# Shaping a minibinder against a Caballeronia lysozyme

The target is a lysozyme from an unclassified Caballeronia, and the sequence here may be a single domain of it.

Target sequence: MSLLDAVLALFKPKQQGGGYQPSPTPEPLPPPPAPAVSLSTRLPTMTPHNEMVLVDELRRDEGVRYTRYLDSKGIPTTGVGHNLLAKPLPAGWTYPLSDSQVDQLLEDDLDDVYVDLDRNLSWWRALDDVRQRVIANMCFNMGIGRLLGFTNMLAAARSANYSTAAAEMLDSKWARDDVGIGTAAKPGRALRLANMMRDGK

The site is mostly helical. It combines a patch where acidic side chains surround hydrophobic ones with a greasy segment near the target's N-terminus. The binder is a minibinder of 73 residues in three helices.

Starting binder: MRFMEYKKRYAMRRIKKLKKKVEKAKSYEEIEEFARELLNFAKLLSKADPEAVKDYIEYAEKILKILQEEKNQ

Backbone model:
Amino acid sequence: MSLLDAVLALFKPKQQGGGYQPSPTPEPLPPPPAPAVSLSTRLPTMTPHNEMVLVDELRRDEGVRYTRYLDSKGIPTTGVGHNLLAKPLPAGWTYPLSDSQVDQLLEDDLDDVYVDLDRNLSWWRALDDVRQRVIANMCFNMGIGRLLGFTNMLAAARSANYSTAAAEMLDSKWARDDVGIGTAAKPGRALRLANMMRDGK
Amino acid sequence: MRFMEYKKRYAMRRIKKLKKKVEKAKSYEEIEEFARELLNFAKLLSKADPEAVKDYIEYAEKILKILQEEKNQ
Repeated sequence: MSLLDAVLALFKPKQQGGGYQPSPTPEPLPPPPAPAVSLSTRLPTMTPHNEMVLVDELRRDEGVRYTRYLDSKGIPTTGVGHNLLAKPLPAGWTYPLSDSQVDQLLEDDLDDVYVDLDRNLSWWRALDDVRQRVIANMCFNMGIGRLLGFTNMLAAARSANYSTAAAEMLDSKWARDDVGIGTAAKPGRALRLANMMRDGK
Repeated sequence: MRFMEYKKRYAMRRIKKLKKKVEKAKSYEEIEEFARELLNFAKLLSKADPEAVKDYIEYAEKILKILQEEKNQ
């Protein structure tokens, strides 16, 4: 019996037909599950609304592809920026991917981002919605290892020094070489995210 | 709008995955956590498609009500 079955059974009616039945000896409630040694390993994701905005942004920033391709660094990629070297497709999947398969890859990749951020940057959930999306977008793009290398940016963001954090984002190989800064009239991904970090908008 | 279609698919996928997490949870704390998140996604999608999520909302609210009553005893 699953734990959920035990919870639902607490209020399940005992009616067994149309007639009165004498109550049997009451069955004891199932015991509560043994407490885990640690109950803190499950951290909530960002709000559902904020995640839907992040999904919009990632679909725009990464594009949506239904076949395998090589990204600008030669990494085999599909879906919404899904790195096929890091996570091969599930068995039996063929190209072109369906919309549902693209959505599954993105959801699973975002779950990995949230786990990595919770494990390494637990304070990130204290940020406002906009700056949560900046951090998640950066982690999605470069991975947790490279994100942790932004030592001055992360320290500034943690301290709410958002102008400094934005400047540190732009003063990076990632901004210049990987995703691009662009111009004020046509901002690249790095400038857009830096403006979001600076302004909270 | 077009963004509504993929957001509906994504949100529904989240809801279904959370329901599986509730079913497989190993503690009352996890059941509560996953059921609350399920309810939050279902309420968001309910603004666009209430019939798609009606049963999910009832499911999650039922669980959370039971857990609250257990705490009050």

All structures and binding outcomes below are computer predictions, not laboratory measurements.

At the start, the binder's first helix lies across the acidic patch, which includes target Glu51, Asp56, Asp103, Glu107 and Asp111. The second helix meets target Pro48, and all three reach the greasy segment between target Leu3 and Phe11. Each variant mutates the best design so far and is compared with it.

## The first helix and the acidic patch

Q: What happens when Y6S and R14K are made together in the first helix?

A: The pair is predicted to be severely damaging and is dropped. Binder Tyr6 rests against target Val55, Asp56 and Arg59 and hydrogen-bonds to Asp56, whereas the small serine only grazes the surface. Binder Arg14 forms salt bridges with target Glu51, Glu107 and Asp111. Lysine loses the bridge to Glu107, as does neighbouring binder Arg13. Either mutation could be responsible.

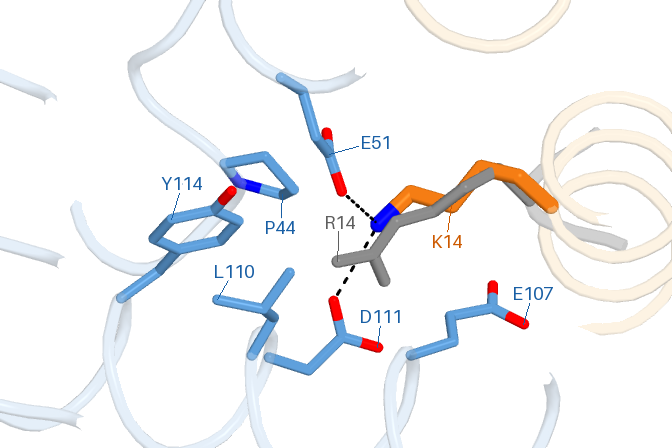
R14K among target Glu51, Glu107 and Asp111, with the old side chain gray, the new one orange and target residues blue. Dashes in these pictures mark polar contacts in a single prediction; the text goes by what most predictions agree on, which may be fewer bonds.

Q: How does Y10E, which puts an acid in the middle of that helix, fare?

A: Predicted affinity is far lower, so the starting design stands. Binder Tyr10 hydrogen-bonds to target Glu51 and sits among Met52, Val55, Leu106 and Glu107. With glutamate, the binder cannot be placed reliably. Losing the ring and bringing a negative charge near the target's acids probably both hurt.

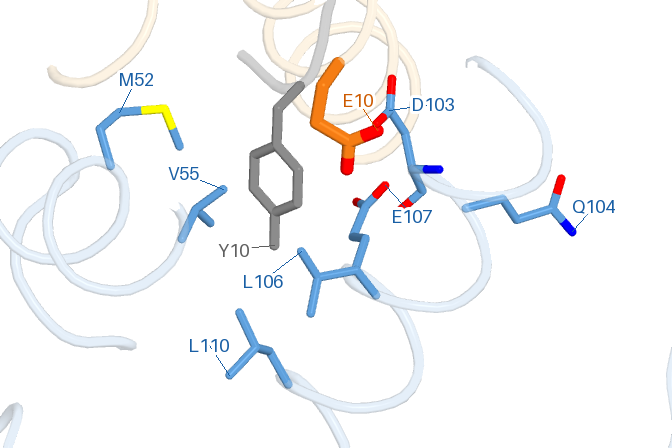
Y10E laid onto the earlier design's pose, near target Met52, Val55 and Glu107.

Q: What about Y10F, which removes only the hydroxyl?

A: It is predicted to stabilize the complex and is carried forward. Binder Phe10 gives up the hydrogen bond to target Glu51 but keeps most of tyrosine's neighbours and reaches target Leu110. A plain aromatic ring seems to suit this partly hydrophobic spot, where a hydroxyl may not repay the cost of leaving water.

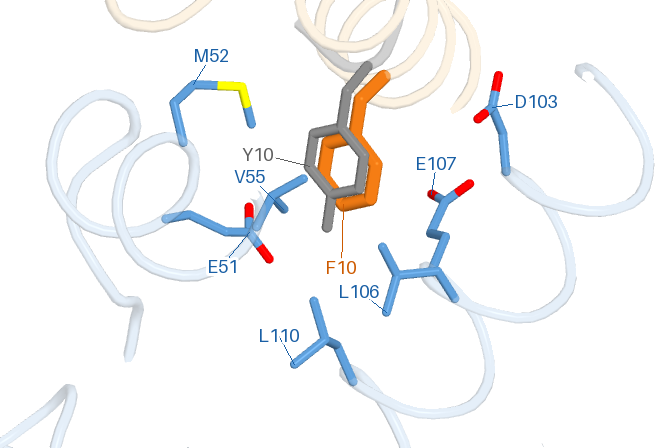
Y10F among target Glu51, Met52, Val55 and Leu110.

## The edges and centre of the interface

Q: Does K71W, near the end of the third helix, make a difference?

A: It is predicted to be tolerated, without benefit, and is not kept. Binder Lys71 only brushes target Pro35, while tryptophan lies against target Leu39. A new hydrophobic contact at this edge apparently adds little.

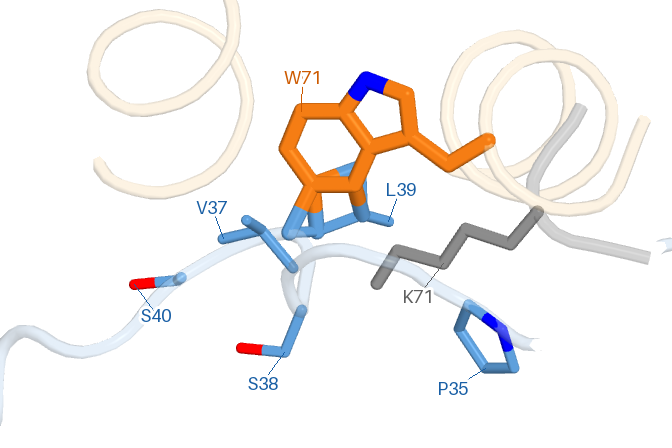
K71W beside target Pro35, Val37 and Leu39.

Q: What does F10R, a positive charge facing the acidic patch, do?

A: It is predicted to destabilize the complex severely, and binder Phe10 stays. No dependable binding arrangement emerges for the variant. Although target Glu51 and Glu107 are close, arginine is presumably a poor substitute for a ring that also covers target Met52, Val55 and Leu110.

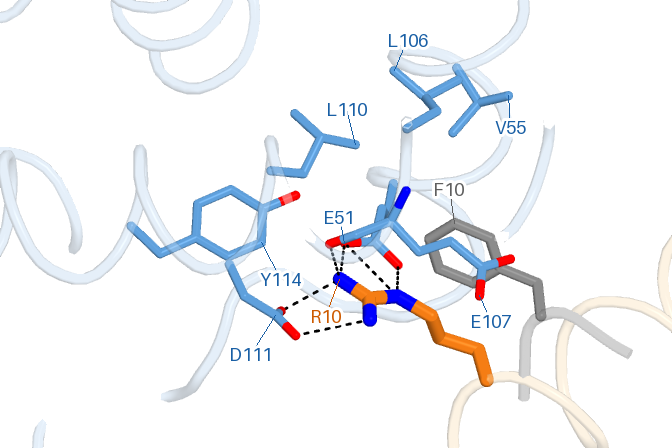
F10R with target Glu51, Val55, Glu107 and Leu110.

Q: And A25L, in the loop after the first helix?

A: This mutation is predicted to be highly damaging and is discarded. Binder Ala25 scarcely reaches target Leu3, and the leucine variant has no trustworthy placement. The contacts do not explain so large a loss, though a bulkier side chain might disturb the binder's own turn.

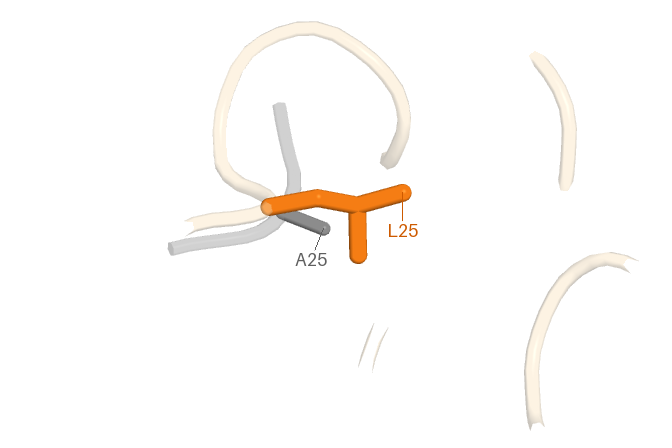
A25L laid onto the earlier design's pose, with no target residue close enough to draw.

Q: What follows from K7Q, which removes a charge from the first helix?

A: Predicted affinity is higher, and K7Q joins Y10F in the best design so far. Binder Lys7 forms a salt bridge with target Asp56. Glutamine trades this for a hydrogen bond to the backbone of target Met52, which binder Phe3 now touches too. Elsewhere, binder Glu33 gains a hydrogen bond to target Ser40, and binder Tyr6 leaves target Val55. The backbone bond may seat the helix more precisely than a flexible lysine does.

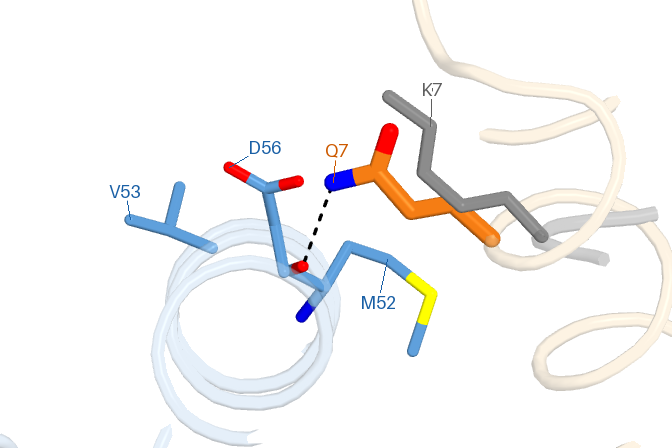
K7Q beside target Met52, Val53 and Asp56.

Q: How does the complex respond to F10P?

A: It is predicted to be greatly destabilized, so the mutation is dropped. The ring of binder Phe10 no longer covers target Met52, Val55, Leu106 and Leu110, and the binder's position becomes uncertain. Proline also lacks the backbone hydrogen that a helix needs, so it may distort the main binding helix.

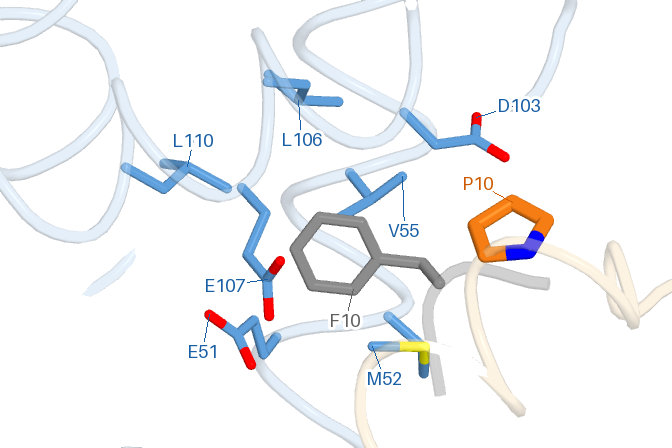
F10P laid onto the earlier design's pose, near target Met52, Val55, Leu106 and Leu110.

## The faces of the first and second helices

Q: What comes of pairing I15L in the first helix with E33R in the second?

A: Predicted affinity is lower, and neither is kept. Binder position 15 has no lasting target contact with either side chain, while Arg33 loses the hydrogen bond that Glu33 makes to target Ser40. The binder shifts, gaining some contacts but breaking the bond from its Gln7 to the backbone of target Met52. The effects of the two mutations cannot be separated.

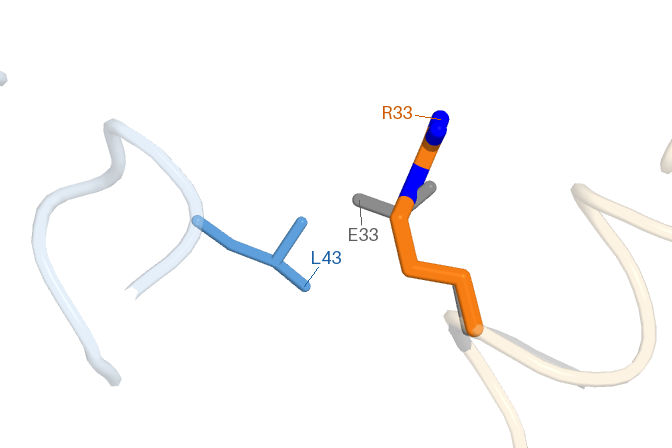
E33R near target Leu43, with the old binder laid onto the new pose.

Q: What if F10Y restores the hydroxyl, now that binder Gln7 is present?

A: The reversal is predicted to be damaging, and phenylalanine remains. Binder Tyr10 regains its hydrogen bond to target Glu51 but loses target Leu110, and binder Glu33 loses its bond to target Ser40. Phenylalanine is thus favored in both backgrounds, a reminder that a hydrogen bond need not be a net gain.

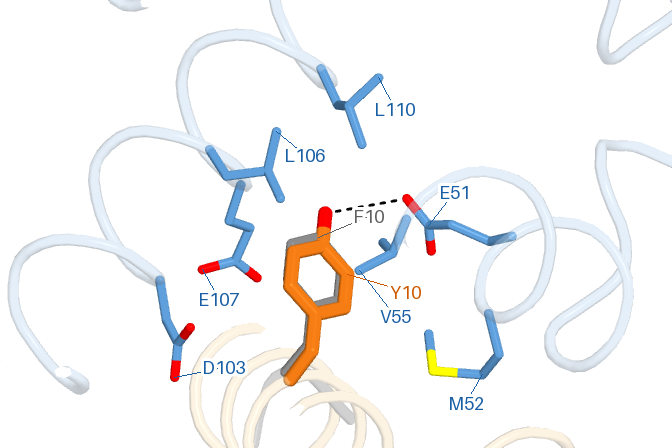
F10Y among target Glu51, Met52, Val55 and Leu110.

Q: How do R14K and the second-helix mutation Y28R fare together?

A: They are predicted to destabilize the complex strongly and are discarded. Binder Lys14 again lacks arginine's salt bridge to target Glu107. Binder Tyr28 lies against target Leu3, Val7 and Val37, whereas arginine only skims Leu3. Binder Lys62 also parts from target Leu8. This variant alone cannot show which loss matters more.

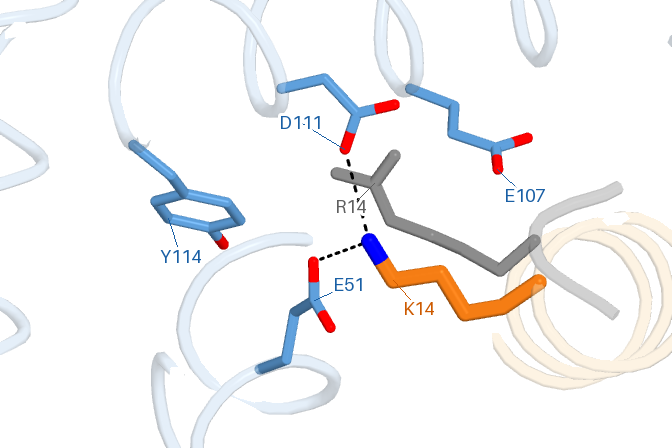
R14K with target Glu51, Glu107, Asp111 and Tyr114.

Q: What is the effect of S27G in the loop with F41L in the second helix?

A: Predicted affinity is much lower, so both are dropped. Locally little changes: binder position 27 still grazes target Leu3, and position 41 still meets target Pro48. The binder moves, however, with its Phe10 leaving target Met52 and its Lys17 losing a salt bridge to target Asp108. A looser loop or a smaller side chain might alter how the helices sit.

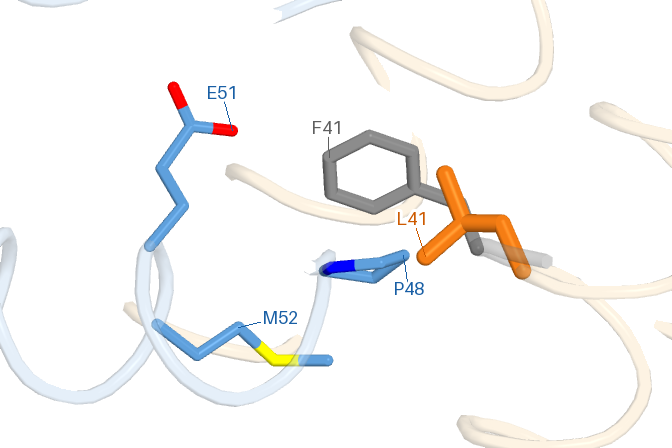
F41L beside target Pro48, Glu51 and Met52.

## Around the rim of the interface

Q: What happens with F3M near the binder's N-terminus and L64A in its third helix?

A: The pair is predicted to be advantageous, and both are carried forward. Binder Phe3 touches target His49 and Met52, while methionine keeps only Met52. Binder position 64 has no persistent target contact before or after. Binder Glu33 loses its bond to target Ser40, and binder Leu67 leaves target Val7. These contacts do not explain the gain, and neither mutation can take the credit alone.

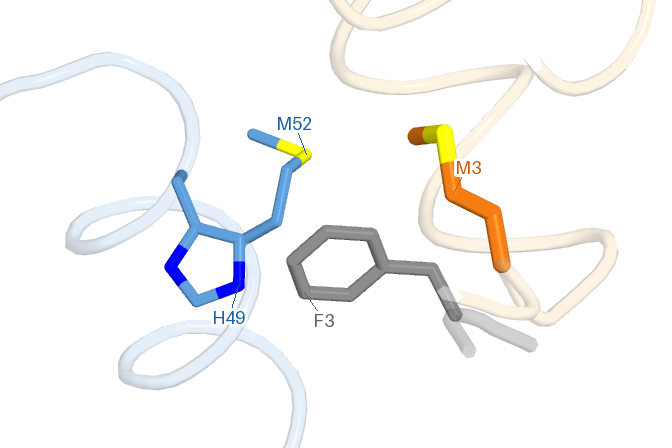
F3M beside target His49 and Met52.

Q: What does Y28R do on its own?

A: Predicted affinity is about unchanged, and tyrosine is retained. Arginine gives up the contacts of binder Tyr28 with target Leu3 and Val7, and the binder shifts, at no evident cost. This points to R14K as the likelier source of damage when the two are combined, although the background now differs.

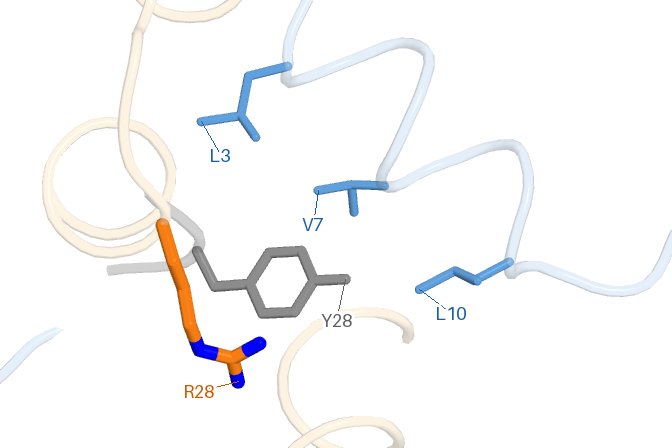
Y28R near target Leu3, Val7 and Leu10.

Q: Does lengthening a second-helix side chain with N40Q matter?

A: The mutation is predicted to be neutral and is not adopted. Asparagine and glutamine at binder position 40 both rest against target Pro48, so the longer amide appears to do the same job.

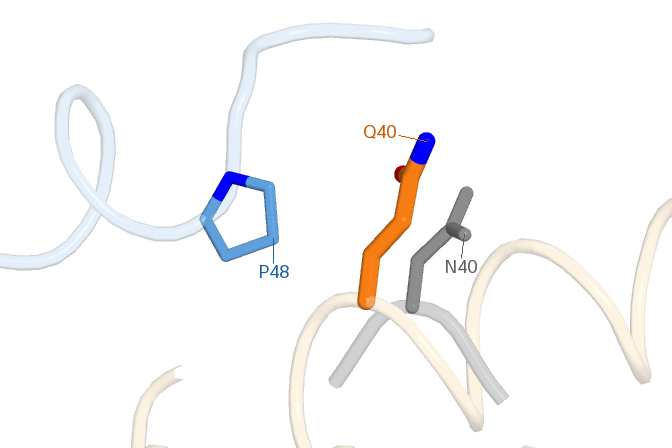
N40Q beside target Pro48.

Q: How does K71F fare in the third helix?

A: It is predicted to be tolerated but no better, so lysine stays. Neither side chain holds a steady contact with the target here, and small gains elsewhere come with small losses. As with tryptophan, an aromatic ring at this position seems to offer little.

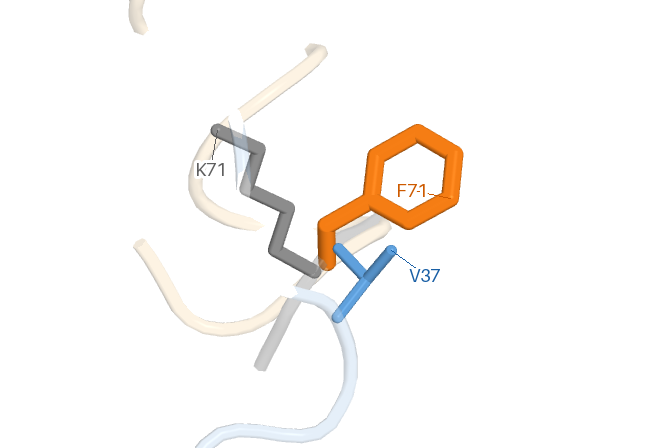
K71F near target Val37.

Q: What results from Y6Q in the first helix together with K62V in the third?

A: The combination is predicted to be very damaging and is dropped. Binder Gln6 keeps tyrosine's hydrogen bond to target Asp56 and its contact with target Arg59, but not its close fit against Asp56. Binder Val62 meets target Phe11, as lysine does. Binder Gln7 switches its hydrogen bond from the backbone of target Met52 to Asp56, while binder Met1 and Met3 lose target His49 and Met52, respectively. The tyrosine ring may steady this end of the helix, though K62V could contribute to the loss.

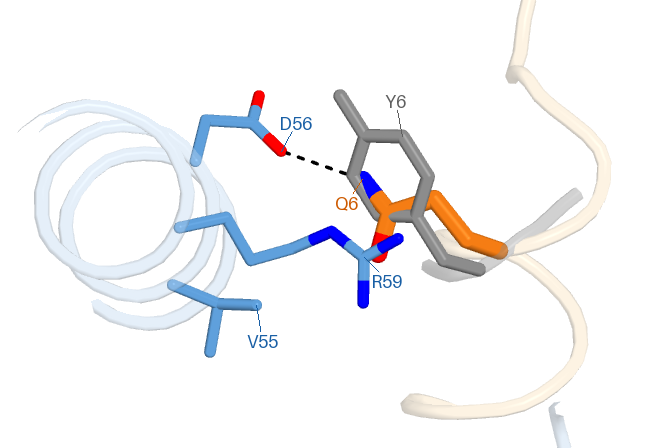
Y6Q beside target Val55, Asp56 and Arg59.

Q: What does A25E, a charge in the loop after the first helix, do?

A: It is predicted to destabilize the complex, so alanine stays. The faint contact of binder Ala25 with target Leu3 disappears, and the binder shifts. Its Val22 and Glu23 leave target Leu4, and its Ile31 leaves target Leu3. Since leucine also fares poorly here, small size may be what this turn needs.

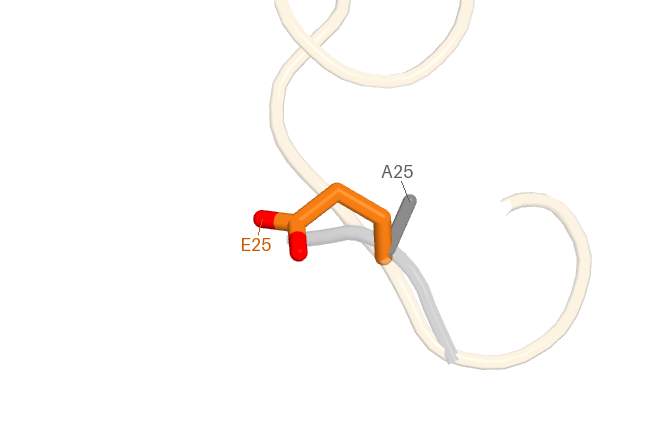
A25E with the old binder laid onto the new pose and no target residue close enough to draw.

## The whole interface

The best design overall carries F3M, K7Q, Y10F and L64A. Its predicted affinity is far higher than that of the starting design, and its interface is modelled with confidence.

Final binder: MRMMEYQKRFAMRRIKKLKKKVEKAKSYEEIEEFARELLNFAKLLSKADPEAVKDYIEYAEKIAKILQEEKNQ

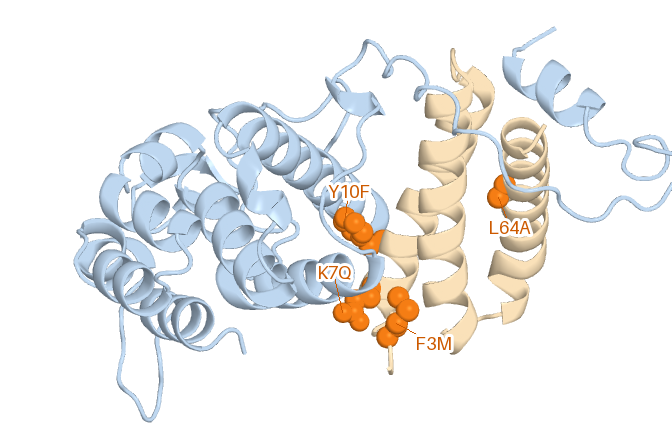
The final complex, with the target pale blue, the binder pale orange and the side chains that differ from the start as orange spheres.

The predictions favor a first helix that offers a hydrophobic centre with positive charges beside it. Binder position 10 does best with phenylalanine, set against target Met52, Val55, Leu106 and Leu110. Binder Arg9, Arg13, Arg14 and Lys17 pair with the surrounding acids. At binder position 7, a neutral glutamine bonded to the target's backbone is preferred to lysine. Binder Tyr6 and Arg14 look worth keeping, although each is changed only alongside another mutation, and binder Met3 and Ala64 are supported only as a pair.

The predictions argue against a charge or proline at binder position 10 and, less strongly, a hydroxyl on its ring. They also disfavor replacing binder Ala25 with the larger leucine or glutamate. The single changes tried at binder positions 28, 40 and 71 make little difference, which suggests that these rim contacts matter less than a well-seated first helix.